Annotated walk-through: a nanobody against a DUF3630 domain-containing protein from Flavobacteriales

Target sequence (possibly one domain of the full protein): MVINHDFHDYDPKSLFKESDSLKYLNEDLLQCKFPLVDIIIDLGWYGELTSDRGEFRIYIIKSENWEIPSNIIYPKSTEETKELLTKILQYYTSIGDKNEHDNEHN
Starting nanobody sequence, 118 residues: QVQLVESGGGLVQPGGSLRLSCAASGFDISYYIMNWYRQVPGQGLEWVTSINTGGRTFYADSVKGRFTVSRDNPKSTVSLQMNSLKPEDTGVYYCMAFAFTIDLPDHWGQGTQVTVSS

Backbone model:
């Protein structure tokens, strides 16, 4: 389930523009929860907004344990971020409880 | 070159047990979440269980308490112990490898048949 979706096609590593960085980048770009496996996928930009020295991060959070993420991935561009998010989200969508809206079981 | 091969399927009576094995070659499973899915006739593909890189396990509600997944990274194998088998567990079981990077593509096995029938 998508809880926050504020990810735009702006990449300061490709073409830095401070006004676009201030407008589009923050630590809360996209968040999805997968409660059946107790996983949160969280995308943000971390670092200075007045330069291109920050980075995208995708946090994989198990059981709300933000202090010890299960994994942290560092995509190198918005293109890589989209590809990797698509892969990750498709995977976690495939492992949900099949029976929530489907009465075919047994 | 890269391959996942499932084995250990067969015909078993209700209440019986089977142990499936998934052997990997051509890649290092230590970087992957390893998964079991099953294809039931007339239904779509159903997730059964996963074991992450750190060894933590996750199970579909329909198999909790009956199935146990494990991994042996040095031997490049994943195992699925299936106990108290029911007719609804019948299907083709697939092993699948997933990683959090686009440089490591997903890998799927060809499947092994499990049939639970009197």
């Amino acid at each position: 389930m998508v809880i926050n979706h504020d990810f735009h096609d702006y990449d300061p590593k490709s073409l830095f523009k401070e006004s676009d960085s201030l407008k589009y980048l923050n630590e809360d770009l996209l968040q999805c929860k997968f409660p059946l496996v107790d996983i949160i996928i969280d995308l943000g930009w971390y670092g200075e907004l007045t330069s291109d020295r920050g980075e995208f991060r995708i946090y994989i959070i198990k059981s709300e344990n933000w202090e010890i993420p299960s994994n942290i991935i560092y995509p190198k561009s918005t293109e890589e971020t989209k590809e990797l998010l698509t892969k990750i989200l498709q995977y976690y969508t495939s492992i949900g409880d099949k029976n929530e809206h489907d009465n075919e079981h047994n | 070159q890269v391959q996942l091969v499932e084995s250990g399927g067969g015909l078993v009576q209700p209440g019986g047990s089977l142990r499936l094995s998934c052997a990997a070659s051509g890649f290092d499973i230590s970087y992957y979440i390893m998964n079991w899915y099953r294809q039931v006739p007339g239904q779509g593909l159903e997730w059964v269980t996963s074991i992450n890189t750190g060894g933590r396990t996750f199970y579909a509600d329909s198999v909790k308490g009956r199935f146990t997944v494990s991994r042996d990274n040095p031997k490049s194998t994943v195992s699925l112990q299936m106990n108290s088998l029911k007719p609804e567990d019948t299907g083709v079981y697939y092993c699948m490898a997933f990683a959090f990077t686009i440089d490591l593509p997903d890998h799927w096995g060809q499947g092994t048949q499990v049939t639970v029938s009197s």

Residues are numbered sequentially along each chain as shown, so the nanobody positions do not follow a standard antibody scheme. Every verdict on binding here rests on how a model rated a predicted interface, and the structures are computed too; nothing was measured.

The target site has three parts. A helix offers E80, E83, L84, K87, I88, Y91 and Y92, which mixes acidic, basic, greasy and aromatic side chains. Neighbouring strands add I60, K62, N71 and I73, and loops contribute V37, S94 and I95. The centre is therefore a hydrophobic and aromatic patch, with charged lysines and glutamates around it.

In the starting model, the nanobody covered this patch mostly with CDR3. Binder F100 sat among target I60, N71, I73, I88 and Y92, while binder F98 lay against K87, I88 and Y91. Binder I102 touched E80, E83 and L84. The backbones of binder A99, T101 and L104 hydrogen-bonded to target K87, and binder D106 formed a salt bridge with the same lysine. From CDR1, binder I33 and N35 met target Y91. From CDR2, S50 hydrogen-bonded to Y91, while R56 and F58 lay near K62. Framework residues Y37 and W47 reached S94 and I95.

Each candidate below carried one or more mutations and was compared with the working design, meaning the best one up to that point.

1. The first candidate combined F100W and T101V, both in CDR3. It came out far behind in the prediction, so the starting design remained the working design. F100 had filled the greasy pocket formed by target I60, N71, I73, I88 and Y92, and the backbone of T101 had bonded to K87. The model could not place the new candidate with confidence, so no new contacts can be read. One possible reason is that tryptophan, larger than phenylalanine, was too bulky for the pocket, but the two mutations were not separated.

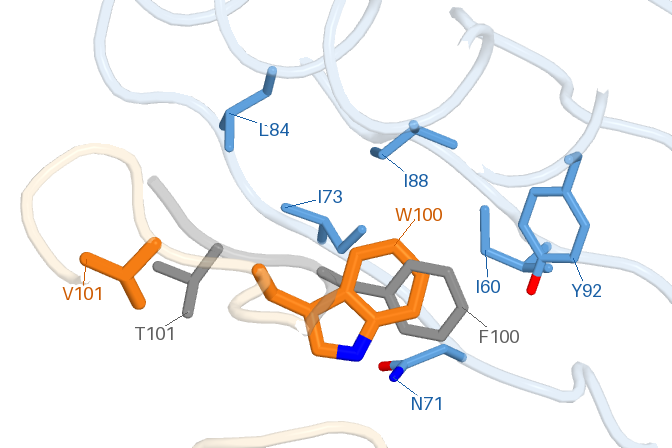
F100W and T101V near target residues I60, N71, I73, L84, I88 and Y92, with the old side chains in gray, the new ones in orange and the target in blue. The close-ups each come from a single predicted structure, whose polar contacts are dashed; the text counts only contacts that most of the models share.

2. Next came R56Y with F58T, two changes in CDR2. The pair was predicted to strengthen binding, and both mutations were carried into the working design. R56 had rested on target K62 despite sharing its positive charge; Y56 kept that packing without the clash of charge. F58 had touched V37 and K62, whereas T58 held no steady contact, and binder M96 lost its packing on Y91. Relief of the repulsion at K62 probably helped, though the pair was tested only together.

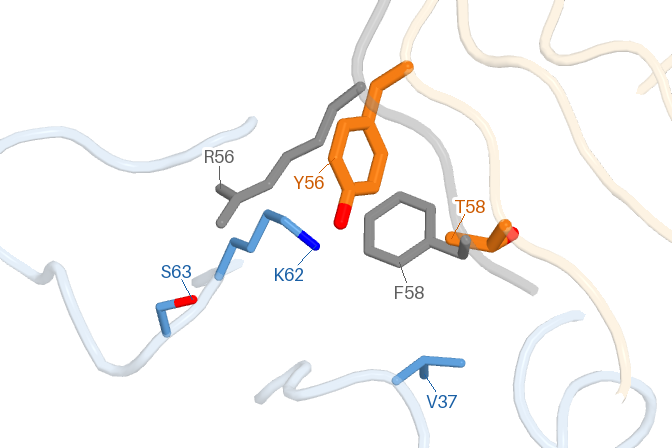
R56Y and F58T beside target residues V37, K62 and S63.

3. S50P, Y56G and M96S were then tried together, the first two in CDR2 and the last in CDR3. The result was a large predicted loss, and the working design stood. Before the change, S50 hydrogen-bonded to target Y91, Y56 packed on K62, and M96 made only marginal contact with Y91. The candidate had no reliable predicted placement. Glycine has no side chain to cover K62 and proline lacks serine's hydroxyl, so lost contacts may explain part of the drop, but the share of each mutation is unknown.

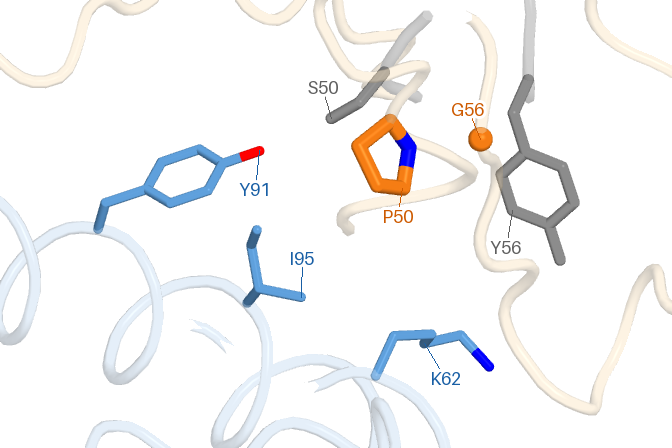
S50P and Y56G near target residues K62, Y91 and I95.

4. This candidate paired F98P with F100Y in CDR3. It fell far behind in the prediction, and neither mutation was kept. F98 had lain against target K87, I88 and Y91, and F100 against I60, N71, I73 and I88. Again the model offered no pose worth interpreting. Proline is smaller than phenylalanine and not aromatic, so it may have covered the Y91 side of the patch poorly. The test cannot say whether tyrosine at 100 was harmful, harmless or helpful.

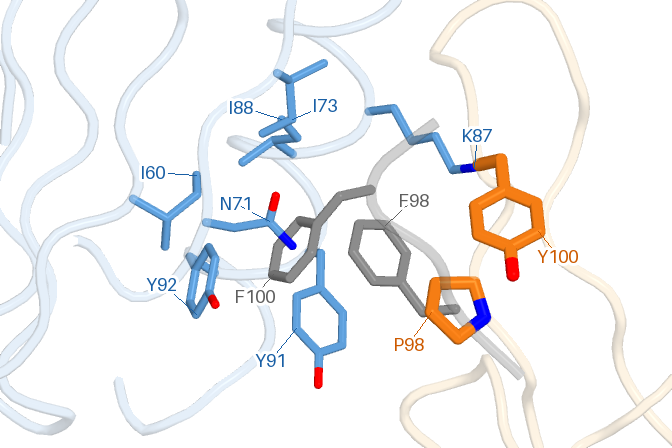
F98P and F100Y, laid onto the earlier design's pose, near target residues I60, N71, I73, K87, I88, Y91 and Y92.

5. F100G and D106E, both in CDR3, were predicted to weaken binding severely, and the working design did not change. F100 had been the main filler of the pocket around I60, N71, I73 and I88, and D106 had paired with the positive charge of target K87. The candidate could not be positioned with any certainty. Glycine would leave that greasy pocket empty, a likely contributor. Glutamate keeps the negative charge but is longer than aspartate, and its own effect was not isolated.

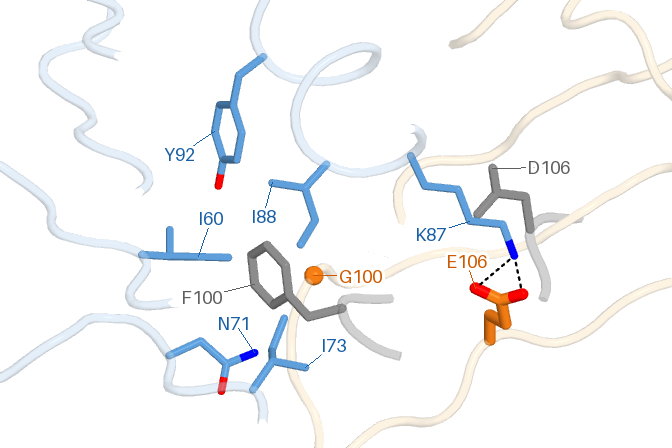
F100G and D106E near target residues I60, N71, I73, K87, I88 and Y92.

6. I33D in CDR1 was combined with F100Y in CDR3. This candidate came out ahead in the prediction and became the working design. I33 had only packed on target Y91; D33 still packed there and added a hydrogen bond to it. Y100 kept its contact with I60, I73 and I88, gave up N71, and gained a hydrogen bond to Y92. The bond from S50 to Y91 disappeared. The likely benefit was polar groups that could engage the target's tyrosines while the greasy contact largely remained, though credit cannot be divided between the two.

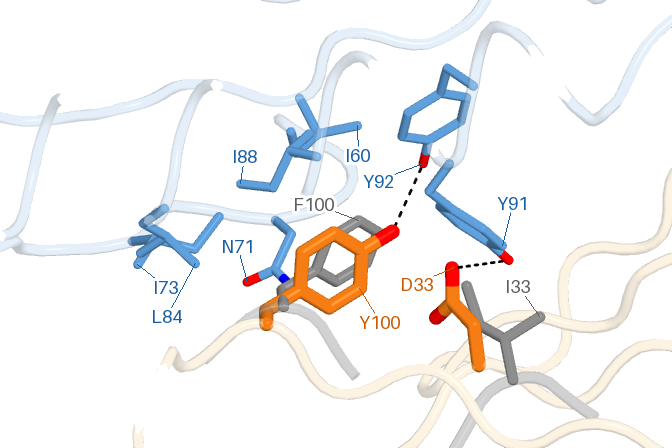
I33D and F100Y near target residues I60, N71, I73, L84, I88, Y91 and Y92.

7. N52D in CDR2 was joined by A99S in CDR3. The prediction barely moved, and the working design stayed as it was. N52 had hydrogen-bonded to target S70. D52 kept that bond and formed a salt bridge with K62, and nearby Y56 gained a hydrogen bond to S63. S99 retained the backbone bond to K87 that A99 had made. The opposite charges of D52 and K62 suit each other, yet the contacts do not explain why this brought no clear gain.

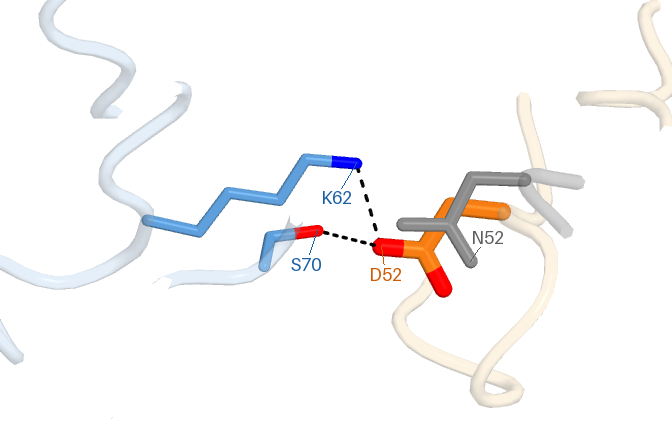
N52D near target residues K62 and S70.

8. I29F in CDR1 was tried with A99S and Y100F in CDR3. The trio was predicted to weaken binding, so none of it was adopted. Position 29 had no steady contact with the target before or after, and position 99 kept its backbone bond to K87. The visible change was at 100: phenylalanine still packed on I60, I73 and I88, and now on Y92, but the hydrogen bond to Y92 was gone. Loss of tyrosine's hydroxyl is a plausible cause, although I29F and A99S were not ruled out.

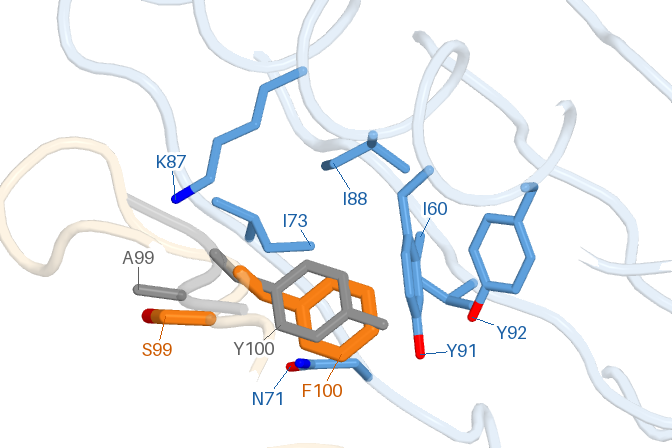
A99S and Y100F near target residues I60, N71, I73, K87, I88, Y91 and Y92.

9. F98A and L104T, both in CDR3, made the next candidate. It suffered a large predicted loss and was set aside. F98 had covered target K87, I88 and Y91, while the backbone of L104 had hydrogen-bonded to K87. No dependable pose came back from the model. Alanine is far smaller than phenylalanine and has no ring, so it probably could not cover the same surface; L104T may also have contributed.

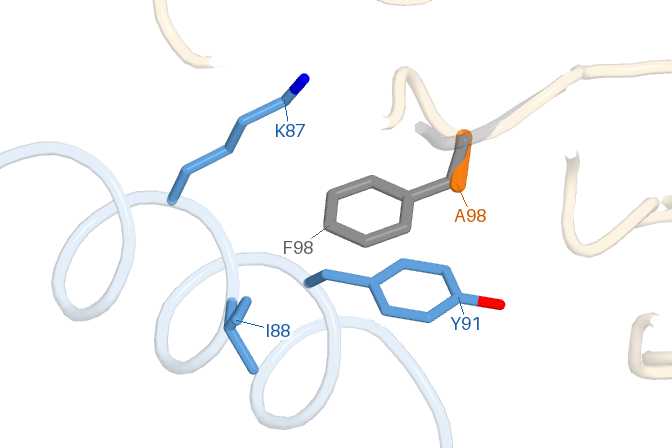
F98A, laid onto the earlier design's pose, near target residues K87, I88 and Y91.

10. N35Y in CDR1, S50F in CDR2 and F98Y in CDR3 were introduced together. The candidate ranked far behind in the prediction, leaving the working design in place. N35 had both hydrogen-bonded to and packed on target Y91, S50 had only grazed Y91 and I95, and F98 had lain on K87, I88 and Y91. The model was unsure where the altered binder would sit. Two much larger side chains, at 35 and 50, may have crowded the area around Y91, but the three mutations cannot be told apart.

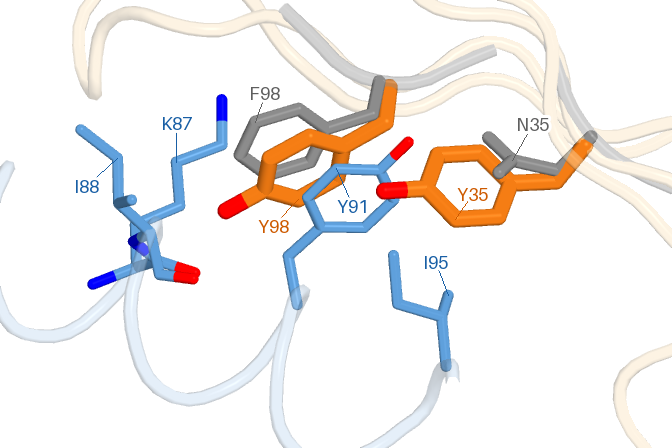
N35Y and F98Y, laid onto the earlier design's pose, near target residues K87, I88, Y91 and I95.

11. S50F returned, this time with N52T, also in CDR2. The pair finished about level with the working design, which was retained. F50 now packed on target Y92 and I95, where S50 had made only slight contact. In exchange, T52 scarcely met S70, to which N52 had hydrogen-bonded. A greasy gain may have been offset by a polar loss. The result also shows that phenylalanine at 50 need not be ruinous in itself.

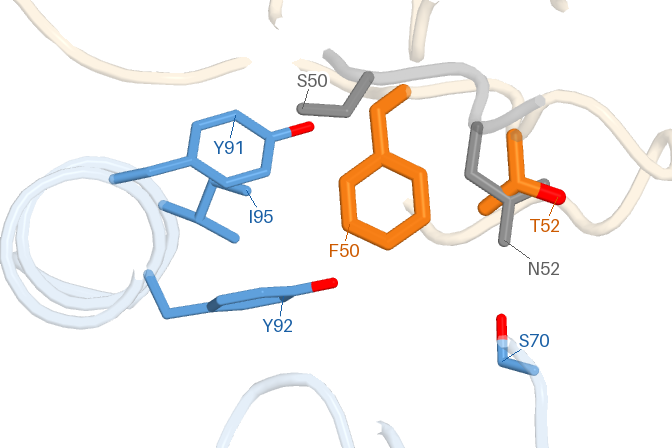
S50F and N52T near target residues S70, Y91, Y92 and I95.

12. N52D came back with G54N, also in CDR2, and I102V in CDR3. The trio was predicted to strengthen binding, and all three mutations entered the working design. D52 formed a salt bridge with target K62 and kept the hydrogen bond to S70. N54, where glycine had made no steady contact, hydrogen-bonded to the backbone of S70, and Y56 gained a bond to S63. V102 still packed on E83 and L84 but no longer on E80, as might be expected of a smaller side chain. The added polar contacts are the likeliest source of the gain, but no single mutation can claim it.

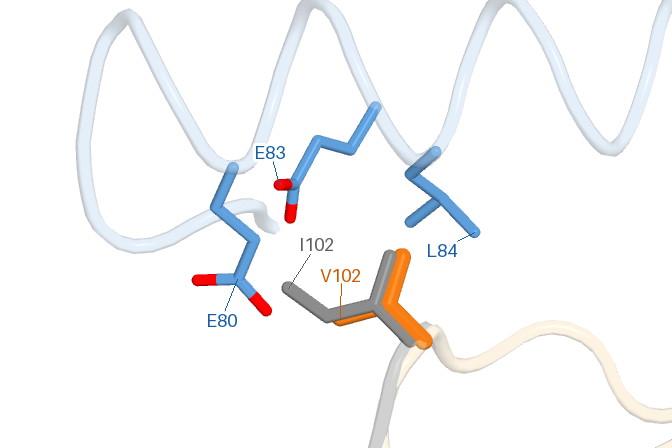
I102V near target residues E80, E83 and L84.

13. Y100F was tested again, now with T101A beside it in CDR3. A large predicted loss followed, and the working design held. F100 kept its packing on target I60, I73, I88 and Y92 but lost the hydrogen bond to Y92, while A101 preserved the backbone bond to K87. Elsewhere, D33 and M96 no longer packed on Y91, and N54 lost its bond to S70. The missing hydroxyl may have mattered, yet these wider losses suggest a broader disturbance that the two mutations do not plainly explain.

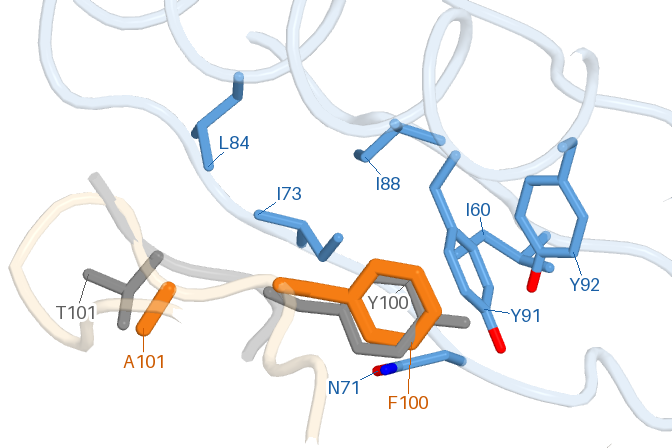
Y100F and T101A near target residues I60, N71, I73, L84, I88, Y91 and Y92.

14. T58I in CDR2 accompanied Y100F in CDR3. There was no clear predicted change, and the working design was kept. T58 had barely met target V37, whereas I58 packed on it, greasy against greasy. At 100, the packing survived and the hydrogen bond to Y92 was lost. The new contact may have made up for the missing bond.

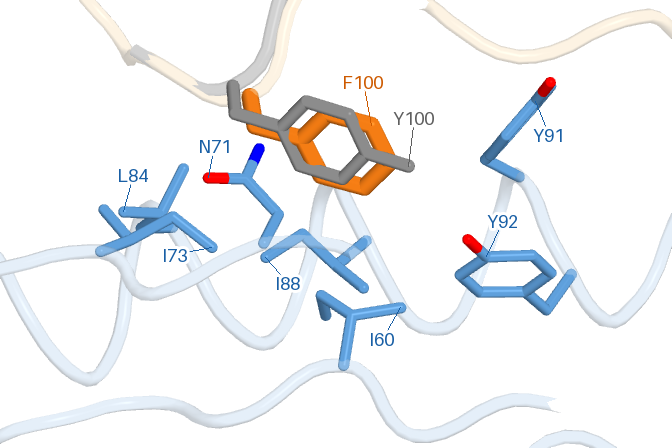
Y100F near target residues I60, N71, I73, L84, I88, Y91 and Y92.

15. D28T in CDR1 was paired with Y100F. The candidate came out behind in the prediction and was not carried forward. Position 28 made no steady contact with the target with either residue. F100 again kept its packing on I60, I73, I88 and Y92 without the hydrogen bond to Y92. That lost bond is the only change the contacts show, so it is a reasonable suspect, but an indirect effect of D28T remains possible.

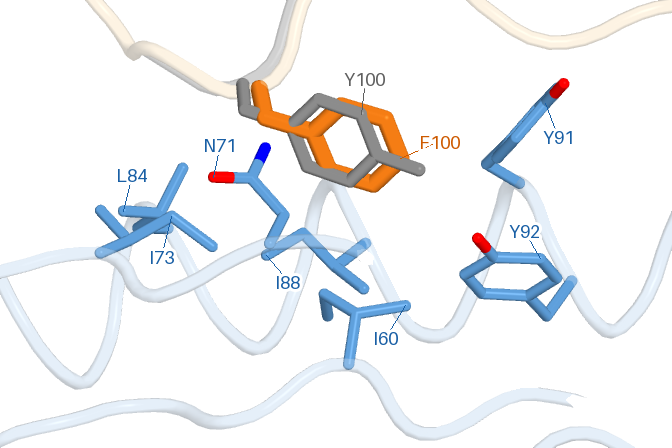
Y100F, tested alongside D28T, near target residues I60, N71, I73, L84, I88, Y91 and Y92.

16. Y31D in CDR1 was combined with A99S and Y100F in CDR3. Binding was predicted to weaken greatly, and the working design stood. Position 31 had no steady target contact before or after, and S99 kept the backbone bond to K87. F100 once more lost only its hydrogen bond to Y92. The contacts do not account for so large a drop; Y31D may have acted indirectly.

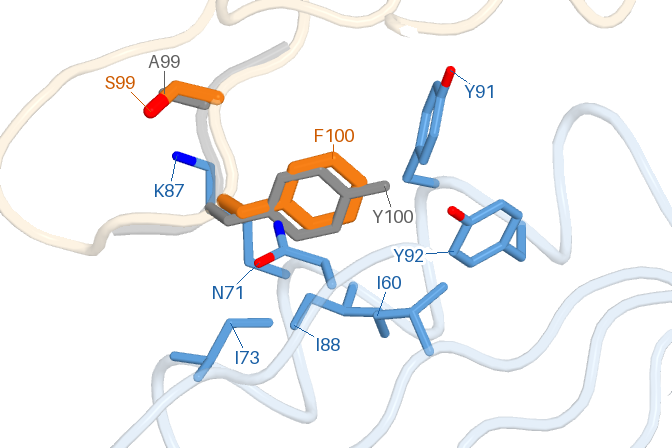
A99S and Y100F, tested alongside Y31D, near target residues I60, N71, I73, K87, I88, Y91 and Y92.

The best design overall was therefore the one reached with N52D, G54N and I102V. It also carries I33D, R56Y, F58T and F100Y, and was predicted to bind far better than the starting design, with moderate confidence in its modelled interface.

Sequence of the best design: QVQLVESGGGLVQPGGSLRLSCAASGFDISYYDMNWYRQVPGQGLEWVTSIDTNGYTTYADSVKGRFTVSRDNPKSTVSLQMNSLKPEDTGVYYCMAFAYTVDLPDHWGQGTQVTVSS

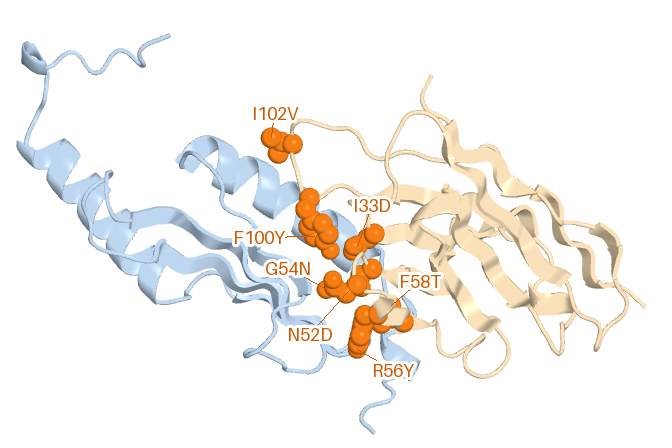
The whole complex, with the target in pale blue, the nanobody in pale orange and the side chains that differ from the start as orange spheres.

What this target wants from a binder

The predictions favor a CDR3 that fills the greasy, aromatic patch and also satisfies its polar edges. At binder position 100, they favor tyrosine, which packs on target I60, I73, I88 and Y92 and hydrogen-bonds to Y92. Going back to phenylalanine never came out ahead, though it always had company and once made no clear difference. Tryptophan and glycine there fell far behind, also in combinations. At 98, phenylalanine is the safest choice against K87, I88 and Y91: every candidate that replaced it did badly, but none changed it alone.

Target K87 is served by the backbones of binder positions 99, 101 and 104 and by the negative charge of D106. Serine at 99 preserved its backbone bond, so that side chain seems less critical than the loop's placement. At 102, a modest greasy residue such as valine is enough to touch E83 and L84.

Around target Y91, the predictions favor aspartate at 33 and asparagine at 35, which both pack and hydrogen-bond. Near K62, they favor a negative charge at 52 and an uncharged aromatic at 56, rather than a positive charge facing the lysine. Asparagine at 54 adds a polar link to S70. Position 58 looks tolerant, since threonine and isoleucine both appeared in candidates that held up.

What to avoid, on this evidence, is emptying the central pocket, overfilling it, or giving up the ring at 98. Mutations away from the contacts, such as those at 28 and 31, also deserve caution, because candidates carrying them lost ground for reasons the interface does not fully show. Since most mutations were tested in groups, these preferences are best treated as hypotheses for single-mutation tests.